# Side-chain swaps in a minibinder against a YbjN domain protein

The target was a YbjN domain-containing protein from Corynebacterium.

Target sequence: MALPKVTHARVESFLTGEGLNFGRDDDDDIVVGFDGLTFFITVQEDLLRVSGWWHAELTDDDAVGRALAAANALNQDLVAPKTVIGGTRPSIIFENALKTTAGRTDEQLGAFLVMSLRTSFMVAERLATDLPDLAPAAEESPEEEN

Starting minibinder sequence: MTIKEKALELIKEKLPAATEKKAKMMAELAADFYLFFGGLVSRRGANNLAALVAHDVGFKPKSEEDKERIKDILLEVLLYAQEEYEKEEANN

Here is the predicted structure of the unmutated complex.
Amino acid sequence: MALPKVTHARVESFLTGEGLNFGRDDDDDIVVGFDGLTFFITVQEDLLRVSGWWHAELTDDDAVGRALAAANALNQDLVAPKTVIGGTRPSIIFENALKTTAGRTDEQLGAFLVMSLRTSFMVAERLATDLPDLAPAAEESPEEEN
Amino acid sequence: MTIKEKALELIKEKLPAATEKKAKMMAELAADFYLFFGGLVSRRGANNLAALVAHDVGFKPKSEEDKERIKDILLEVLLYAQEEYEKEEANN
């Protein structure tokens, strides 16, 4: 049987189940805010995209150049996320996309959403370590003790 | 036996320094990572997973040699998950 379509409602249901707060913007993207990172989740007929906008400001050509070099190194080293410099400021953006033409199970959808967030936070922390002058001023969340 | 359960078996065997809690977290992360990439397994993927394990699980390498060993083991875990997927696909 055909797998269920990926819809805004299913994404929102997953976020609710994870205890995350979200809203919708004027483009009907689902928006999830965190300290230093804002995610836009675009749901289209055949595509689910998660774009994480790191709150760093790239205020001069030196900052942009260092960010580009770091993004290239990350993309060479890692399979996910895609790290790009984009937008009008510009910004550092972490992106993952999933083709949804055939539909997805809840397990597949959940794995994509979780991994999109986890990969983005991981590289944001690496960039904050490697380029501390670009890191947004953010309240540190306590690390989970294991 | 599920992919998560089989991943857990291999992690407990190959990474006995991990606590039960961390081994379970690693197994869940590996299963989700496998699904995230649609069943494609690569050394770059395993390196990605090792970085996620250090970040999200807190199971960190003690040396560069240990780091490479952990990467190799996580590649083995992903290959194990792929074999189970291929068996299920062959059955339908």

Every structure and every shift in binding described here came from computation, not measurement.

## 1. L29E

The first mutant put a glutamate in binder helix 2, where L29 had rested against target M115. Predicted binding was essentially unchanged, and the starting design remained the current lead.

E29 still touched M115 and formed a salt bridge with target R118. However, binder D56 lost its own bridge to R118, and binder D32 lost contact with target A111. The swap probably just traded one charge pair for another.

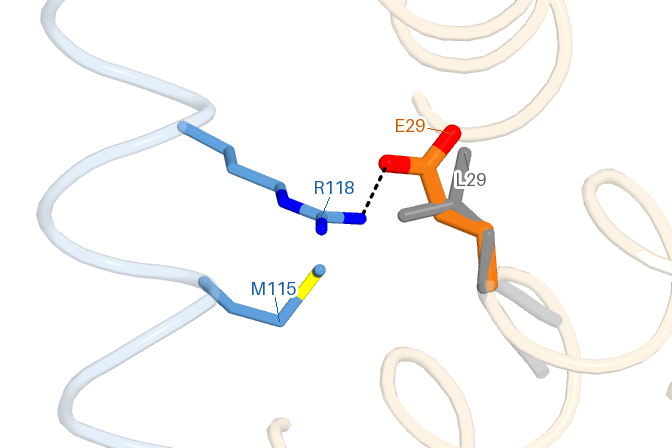
L29E beside target M115 and R118, with the old side chain in gray, the new one in orange and target residues in blue. In every panel, a dashed line is a polar contact in that particular model; only those that persist from model to model count as bonds in the text.

## 2. A51Q

In binder helix 3, the small A51, which touched target M122, became glutamine. This mutant was predicted to bind far more tightly and became the current lead.

Q51 kept the M122 contact and added hydrogen bonds to target D77 and R126. A glutamine amide can both donate and accept hydrogen bonds, so the gain likely came from reaching polar partners that alanine could not engage.

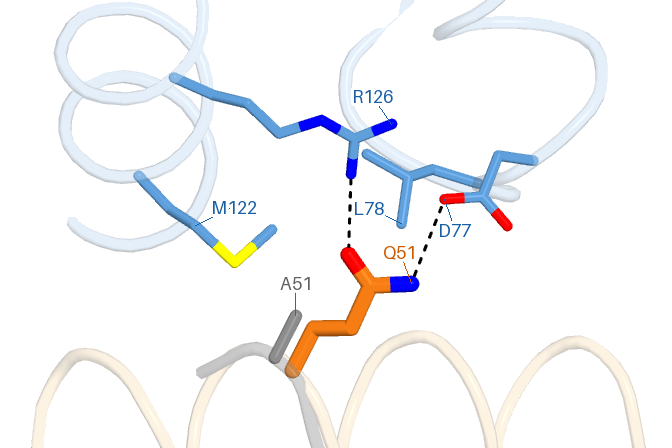
A51Q with target D77, L78, M122 and R126.

## 3. F37M

Binder F37, in helix 2, lay against V79 and A80 of a target loop and was swapped for methionine. The modelled interface improved, and the swap was carried forward.

M37 touched only V79, so added contacts did not account for the gain. A flexible hydrophobic chain may have fitted this loop more comfortably than a rigid ring.

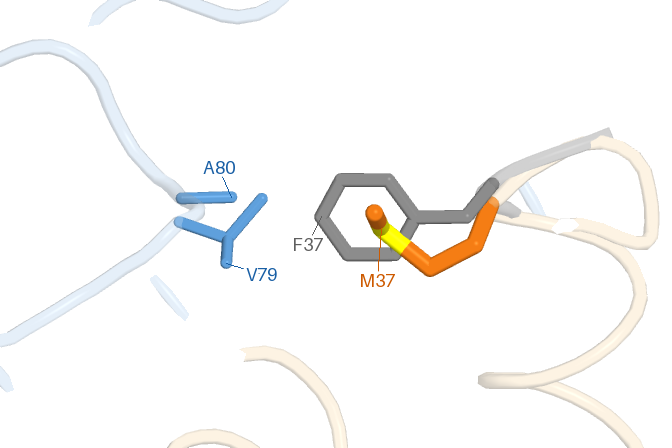
F37M next to target V79 and A80.

## 4. F36L and L52W

This mutant shrank binder F36 in helix 2 to leucine and enlarged L52 in helix 3 to tryptophan. F36 had nestled among target A80, N96, F112 and M115, while L52 had met target R118, T119 and M122. Predicted binding was far weaker, and both swaps were dropped.

The mutant could not be placed reliably on the target, leaving its contacts unknown. Leucine may have underfilled one site, or tryptophan crowded the other, but their effects could not be separated.

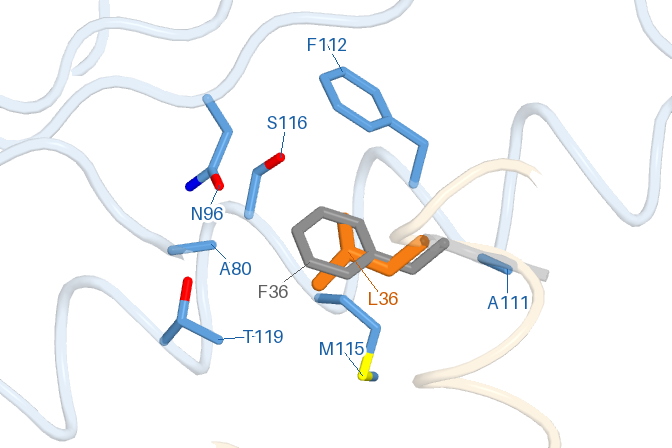
F36L among target A80, N96, F112, M115 and their neighbours.

## 5. I11V

Binder I11, a helix 1 residue with no lasting target contact, was trimmed to valine. The modelled interface neither improved nor deteriorated, so the current lead stood.

V11 also stayed off the target. Losing a single carbon away from the interface apparently mattered little.

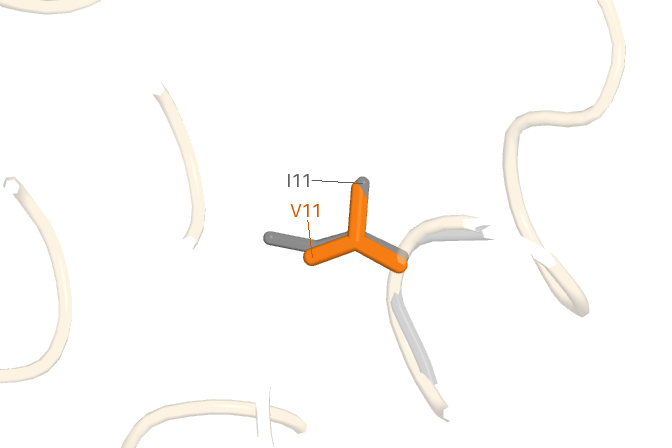
I11V, with no target residue near enough to be drawn.

## 6. A7L and N48D

Binder A7 in helix 1 became leucine, and N48 in helix 3 became aspartate. A7 had no consistent target contact, whereas N48 touched target L78 and V79 and hydrogen-bonded to the backbone of V79 and A80. The mutant was predicted to bind more tightly, and both swaps entered the current lead.

L7 remained off the interface, and D48 kept the asparagine's contacts. Elsewhere, binder Y85 gained a hydrogen bond to target E107, binder E88 came close to that same negative charge, and binder R44 lost its contacts with target L78 and V79. Aspartate may accept backbone hydrogen bonds more strongly, or leucine may have steadied the binder's fold, but neither swap was tested alone.

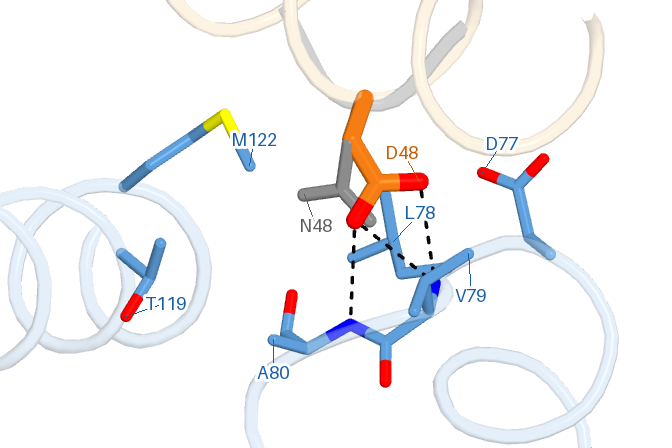
N48D with target D77, L78, V79, A80, T119 and M122.

## 7. M37W

Tryptophan replaced binder M37, which had leaned on target V79. The modelled interface deteriorated, and methionine was retained.

W37 still reached V79, but binder N47 lost a hydrogen bond to target D77, and binder D56 no longer lay snugly against target R118. The bulky ring may have nudged helix 3 out of place. Since methionine had also outperformed phenylalanine, this site seemed to prefer a slim, flexible chain.

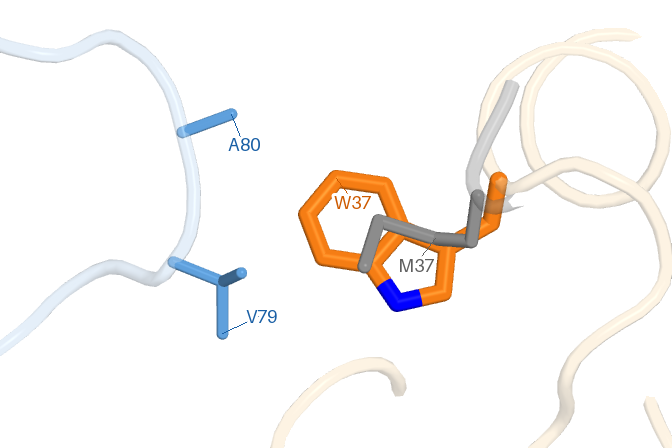
M37W beside target V79 and A80.

## 8. D56Q

Binder D56, in helix 3, lay against target R118 and formed a salt bridge with it. With glutamine in its place, the mutant was predicted to bind much more weakly and was set aside.

No dependable bound arrangement emerged. Glutamine is both neutral and longer than aspartate, and the likeliest explanation was the loss of a charge pair that had helped position the binder.

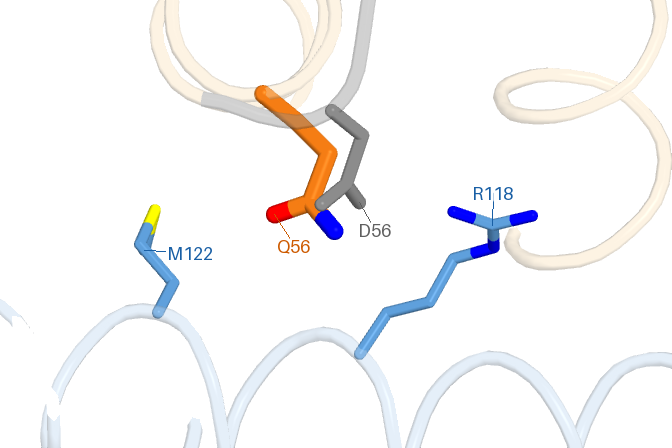
D56Q laid onto the earlier design's pose, with target R118 and M122.

## 9. F33W

In helix 2, binder F33 touched target M115 and was enlarged to tryptophan. Predicted binding stayed about level, and the current lead kept phenylalanine.

W33 met the same methionine and found no further partner, which suggested that the larger ring was tolerated but had little to add.

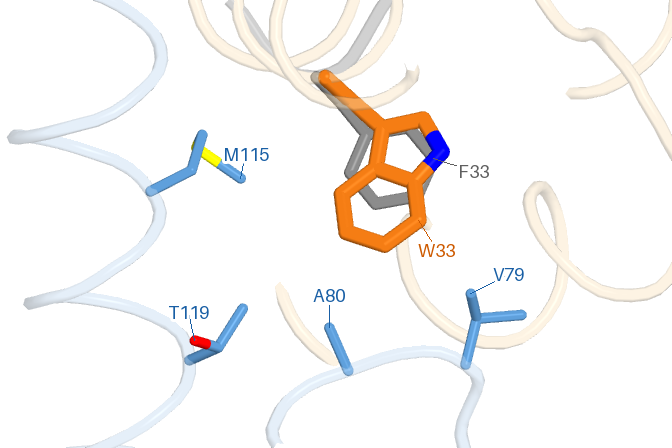
F33W with target V79, A80, M115 and T119.

## 10. D32N and Q82K

Here binder D32 in helix 2 became asparagine, and Q82 in helix 4 became lysine. D32 had touched target A111 and M115, while Q82 had no persistent target partner. The modelled interface was about as good as before, and neither swap was kept.

N32 preserved those contacts, and K82 did not engage the target. Against such nonpolar neighbours, the shape of residue 32 plausibly mattered more than its charge, although the paired swaps could have offset each other.

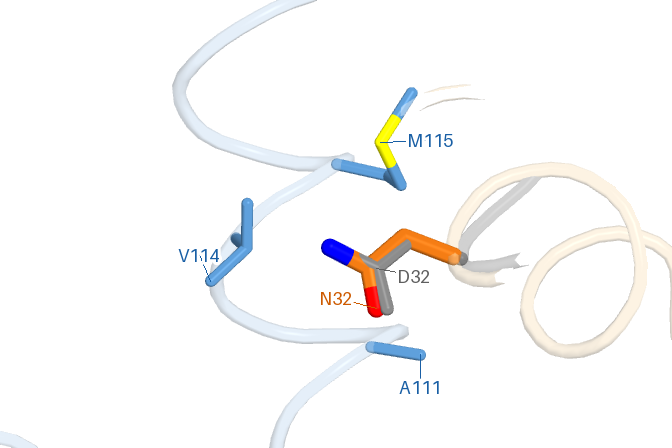
D32N near target A111, V114 and M115.

## 11. F33Y

Swapping binder F33 for tyrosine added a hydroxyl to the ring that rested on target M115. The mutant was predicted to bind about as tightly as the current lead and was not adopted.

Y33 kept the M115 contact, while binder N47 lost its hydrogen bond to target D77 at no evident cost. Phenylalanine, tryptophan and tyrosine all seemed to supply enough surface here.

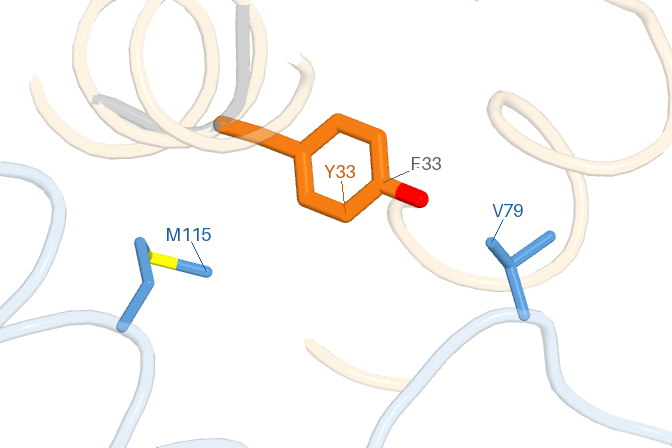
F33Y beside target V79 and M115.

## 12. R44Y

Binder R44, in helix 3, hydrogen-bonded to the backbone of target Q76. Replacing it with tyrosine left predicted binding much the same, so arginine stayed.

Y44 lost that bond and only grazed target V79. Contacts also appeared at the target's C-terminal end, between binder K22 and target E145, and from binder F59 and K60 to target N146. Chain ends are often mobile, so these may have been worth little.

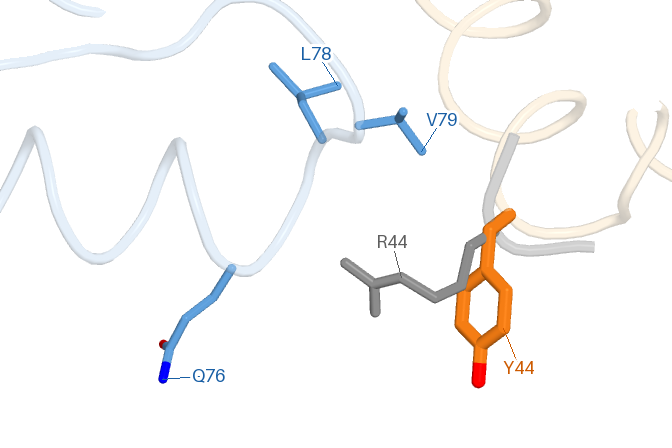
R44Y with target Q76, L78 and V79.

## 13. L35N

Polar asparagine took the place of binder L35, a helix 2 residue lying against target E107 and A111. No appreciable change in binding was predicted, and the swap was not carried forward.

N35 made only glancing contact with target E107, Q108 and A111. That such loosening was tolerated suggested that leucine contributed little at this spot.

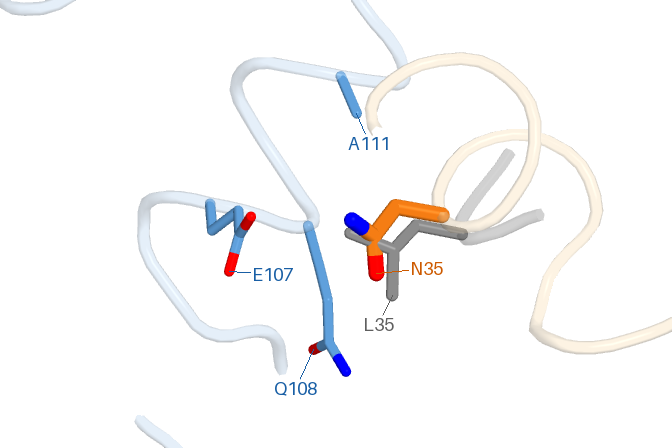
L35N next to target E107, Q108 and A111.

## 14. R44V

Binder R44, with its hydrogen bond to the backbone of target Q76, was next shortened to valine. The modelled interface held steady, leaving the current lead in place.

V44 settled against target V79 instead. With both tyrosine and valine tolerated, the arginine's hydrogen bond appeared dispensable.

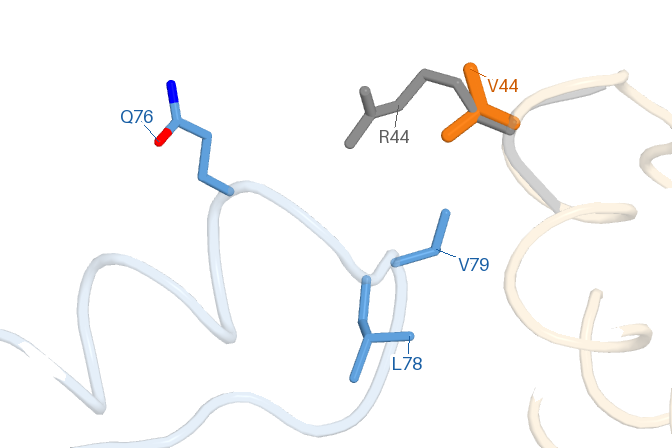
R44V near target Q76, L78 and V79.

## 15. F33V and Q51M

Valine replaced binder F33, and methionine replaced Q51. F33 had touched target M115, while Q51 had touched target M122 and hydrogen-bonded to D77 and R126. The modelled interface deteriorated sharply, and the mutant was discarded.

The binder shifted on the target. V33 only brushed M115, M51 held no stable contact, binder L29 and D32 lost target M115, and binder L35 lost target E107. Methionine cannot reproduce glutamine's hydrogen bonds, a plausible cause given the predicted gain from A51Q, but removing the ring at position 33 may also have contributed.

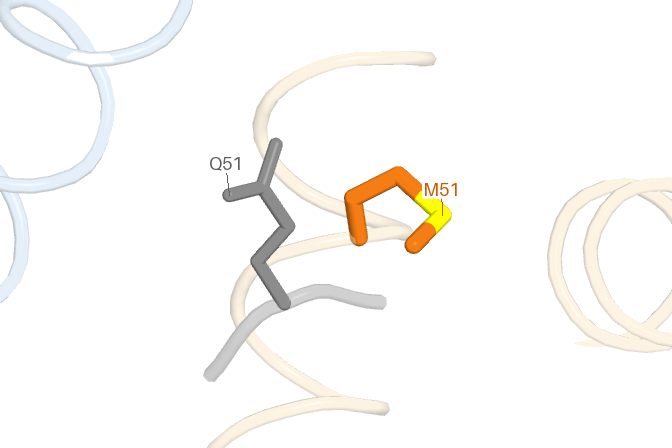
Q51M with the old binder laid onto the new pose and no target residue close enough to be drawn.

## 16. F36V and R44T

This mutant combined valine at binder position 36 with threonine at 44. F36 had sat among target A80, N96, F112 and M115, and R44 had bonded to the backbone of target Q76. Far weaker binding was predicted, so neither swap was retained.

V36 touched target A111, F112 and M115 but no longer reached A80 or N96, and T44 merely skimmed target V79. New contacts from binder K22 to target E144 and E145, and from binder L40 to target V79, did not compensate. Since position 44 had tolerated other swaps, loss of the F36 ring was the likelier cause, though it was not isolated.

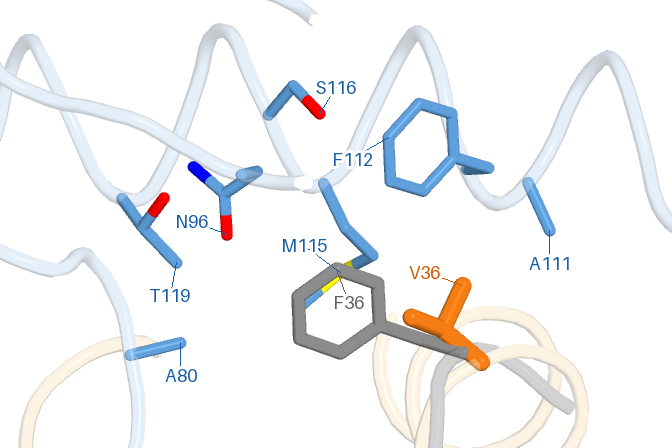
F36V among target A80, N96, A111, F112, M115 and nearby residues.

## 17. L52F

Binder L52, which lay against target R118, T119 and M122, was swapped for phenylalanine. The mutant was predicted to bind more weakly, and leucine stayed.

F52 touched target M115, T119 and M122 but not R118. Binder F36 gained contact with target T119, while binder D56 no longer fitted closely against R118. The ring probably disturbed the fit around that arginine, a reading also consistent with the mutant containing L52W.

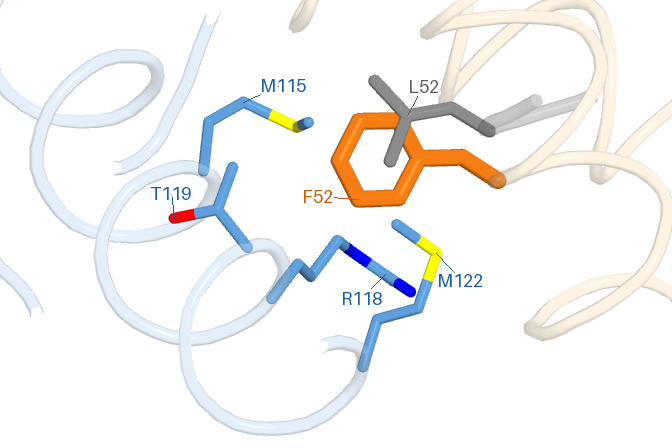
L52F with target M115, R118, T119 and M122.

## The resulting design and what the target wants

The best design was mutant 6, which carried A7L, F37M, N48D and A51Q. It was predicted to bind far more tightly than the starting design, with a confidently modelled interface.

Final sequence: MTIKEKLLELIKEKLPAATEKKAKMMAELAADFYLFMGGLVSRRGANDLAQLVAHDVGFKPKSEEDKERIKDILLEVLLYAQEEYEKEEANN

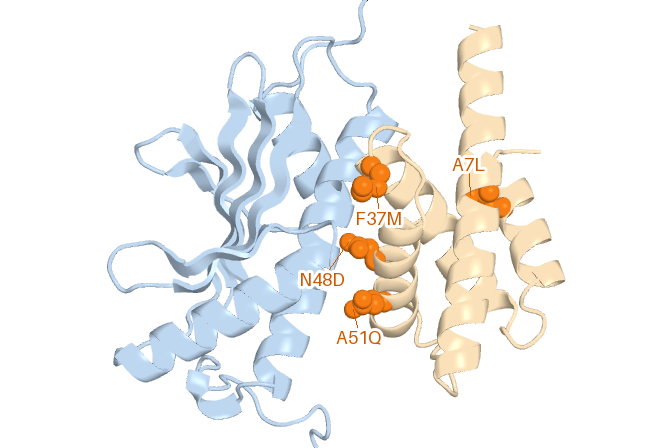
The final complex, with the target in pale blue, the binder in pale orange and the side chains changed from the start as orange spheres.

The predictions favor a binder whose helices 2 and 3 cover the target's nonpolar surface around F112, M115 and M122 and its L78 to A80 loop, while pairing with nearby charges. The clearest evidence supports glutamine at binder position 51, reaching target D77 and R126, and aspartate at 56, paired with target R118. Among the binder's hydrophobic residues, the predictions favor flexible methionine at 37, leucine at 52 and probably phenylalanine at 36, which was only changed alongside other swaps. Binder D48 appears to suit the backbone of the target loop, though its benefit cannot be separated from that of A7L.

Binder position 33 accepted each aromatic side chain tried, and positions 29, 32, 35 and 44 tolerated swaps without predicted gain. The models argue against large rings at 37 or 52, against removing the charge at 56 and, less certainly, against shrinking F36. They also suggest little reward for a new salt bridge that displaces an existing one.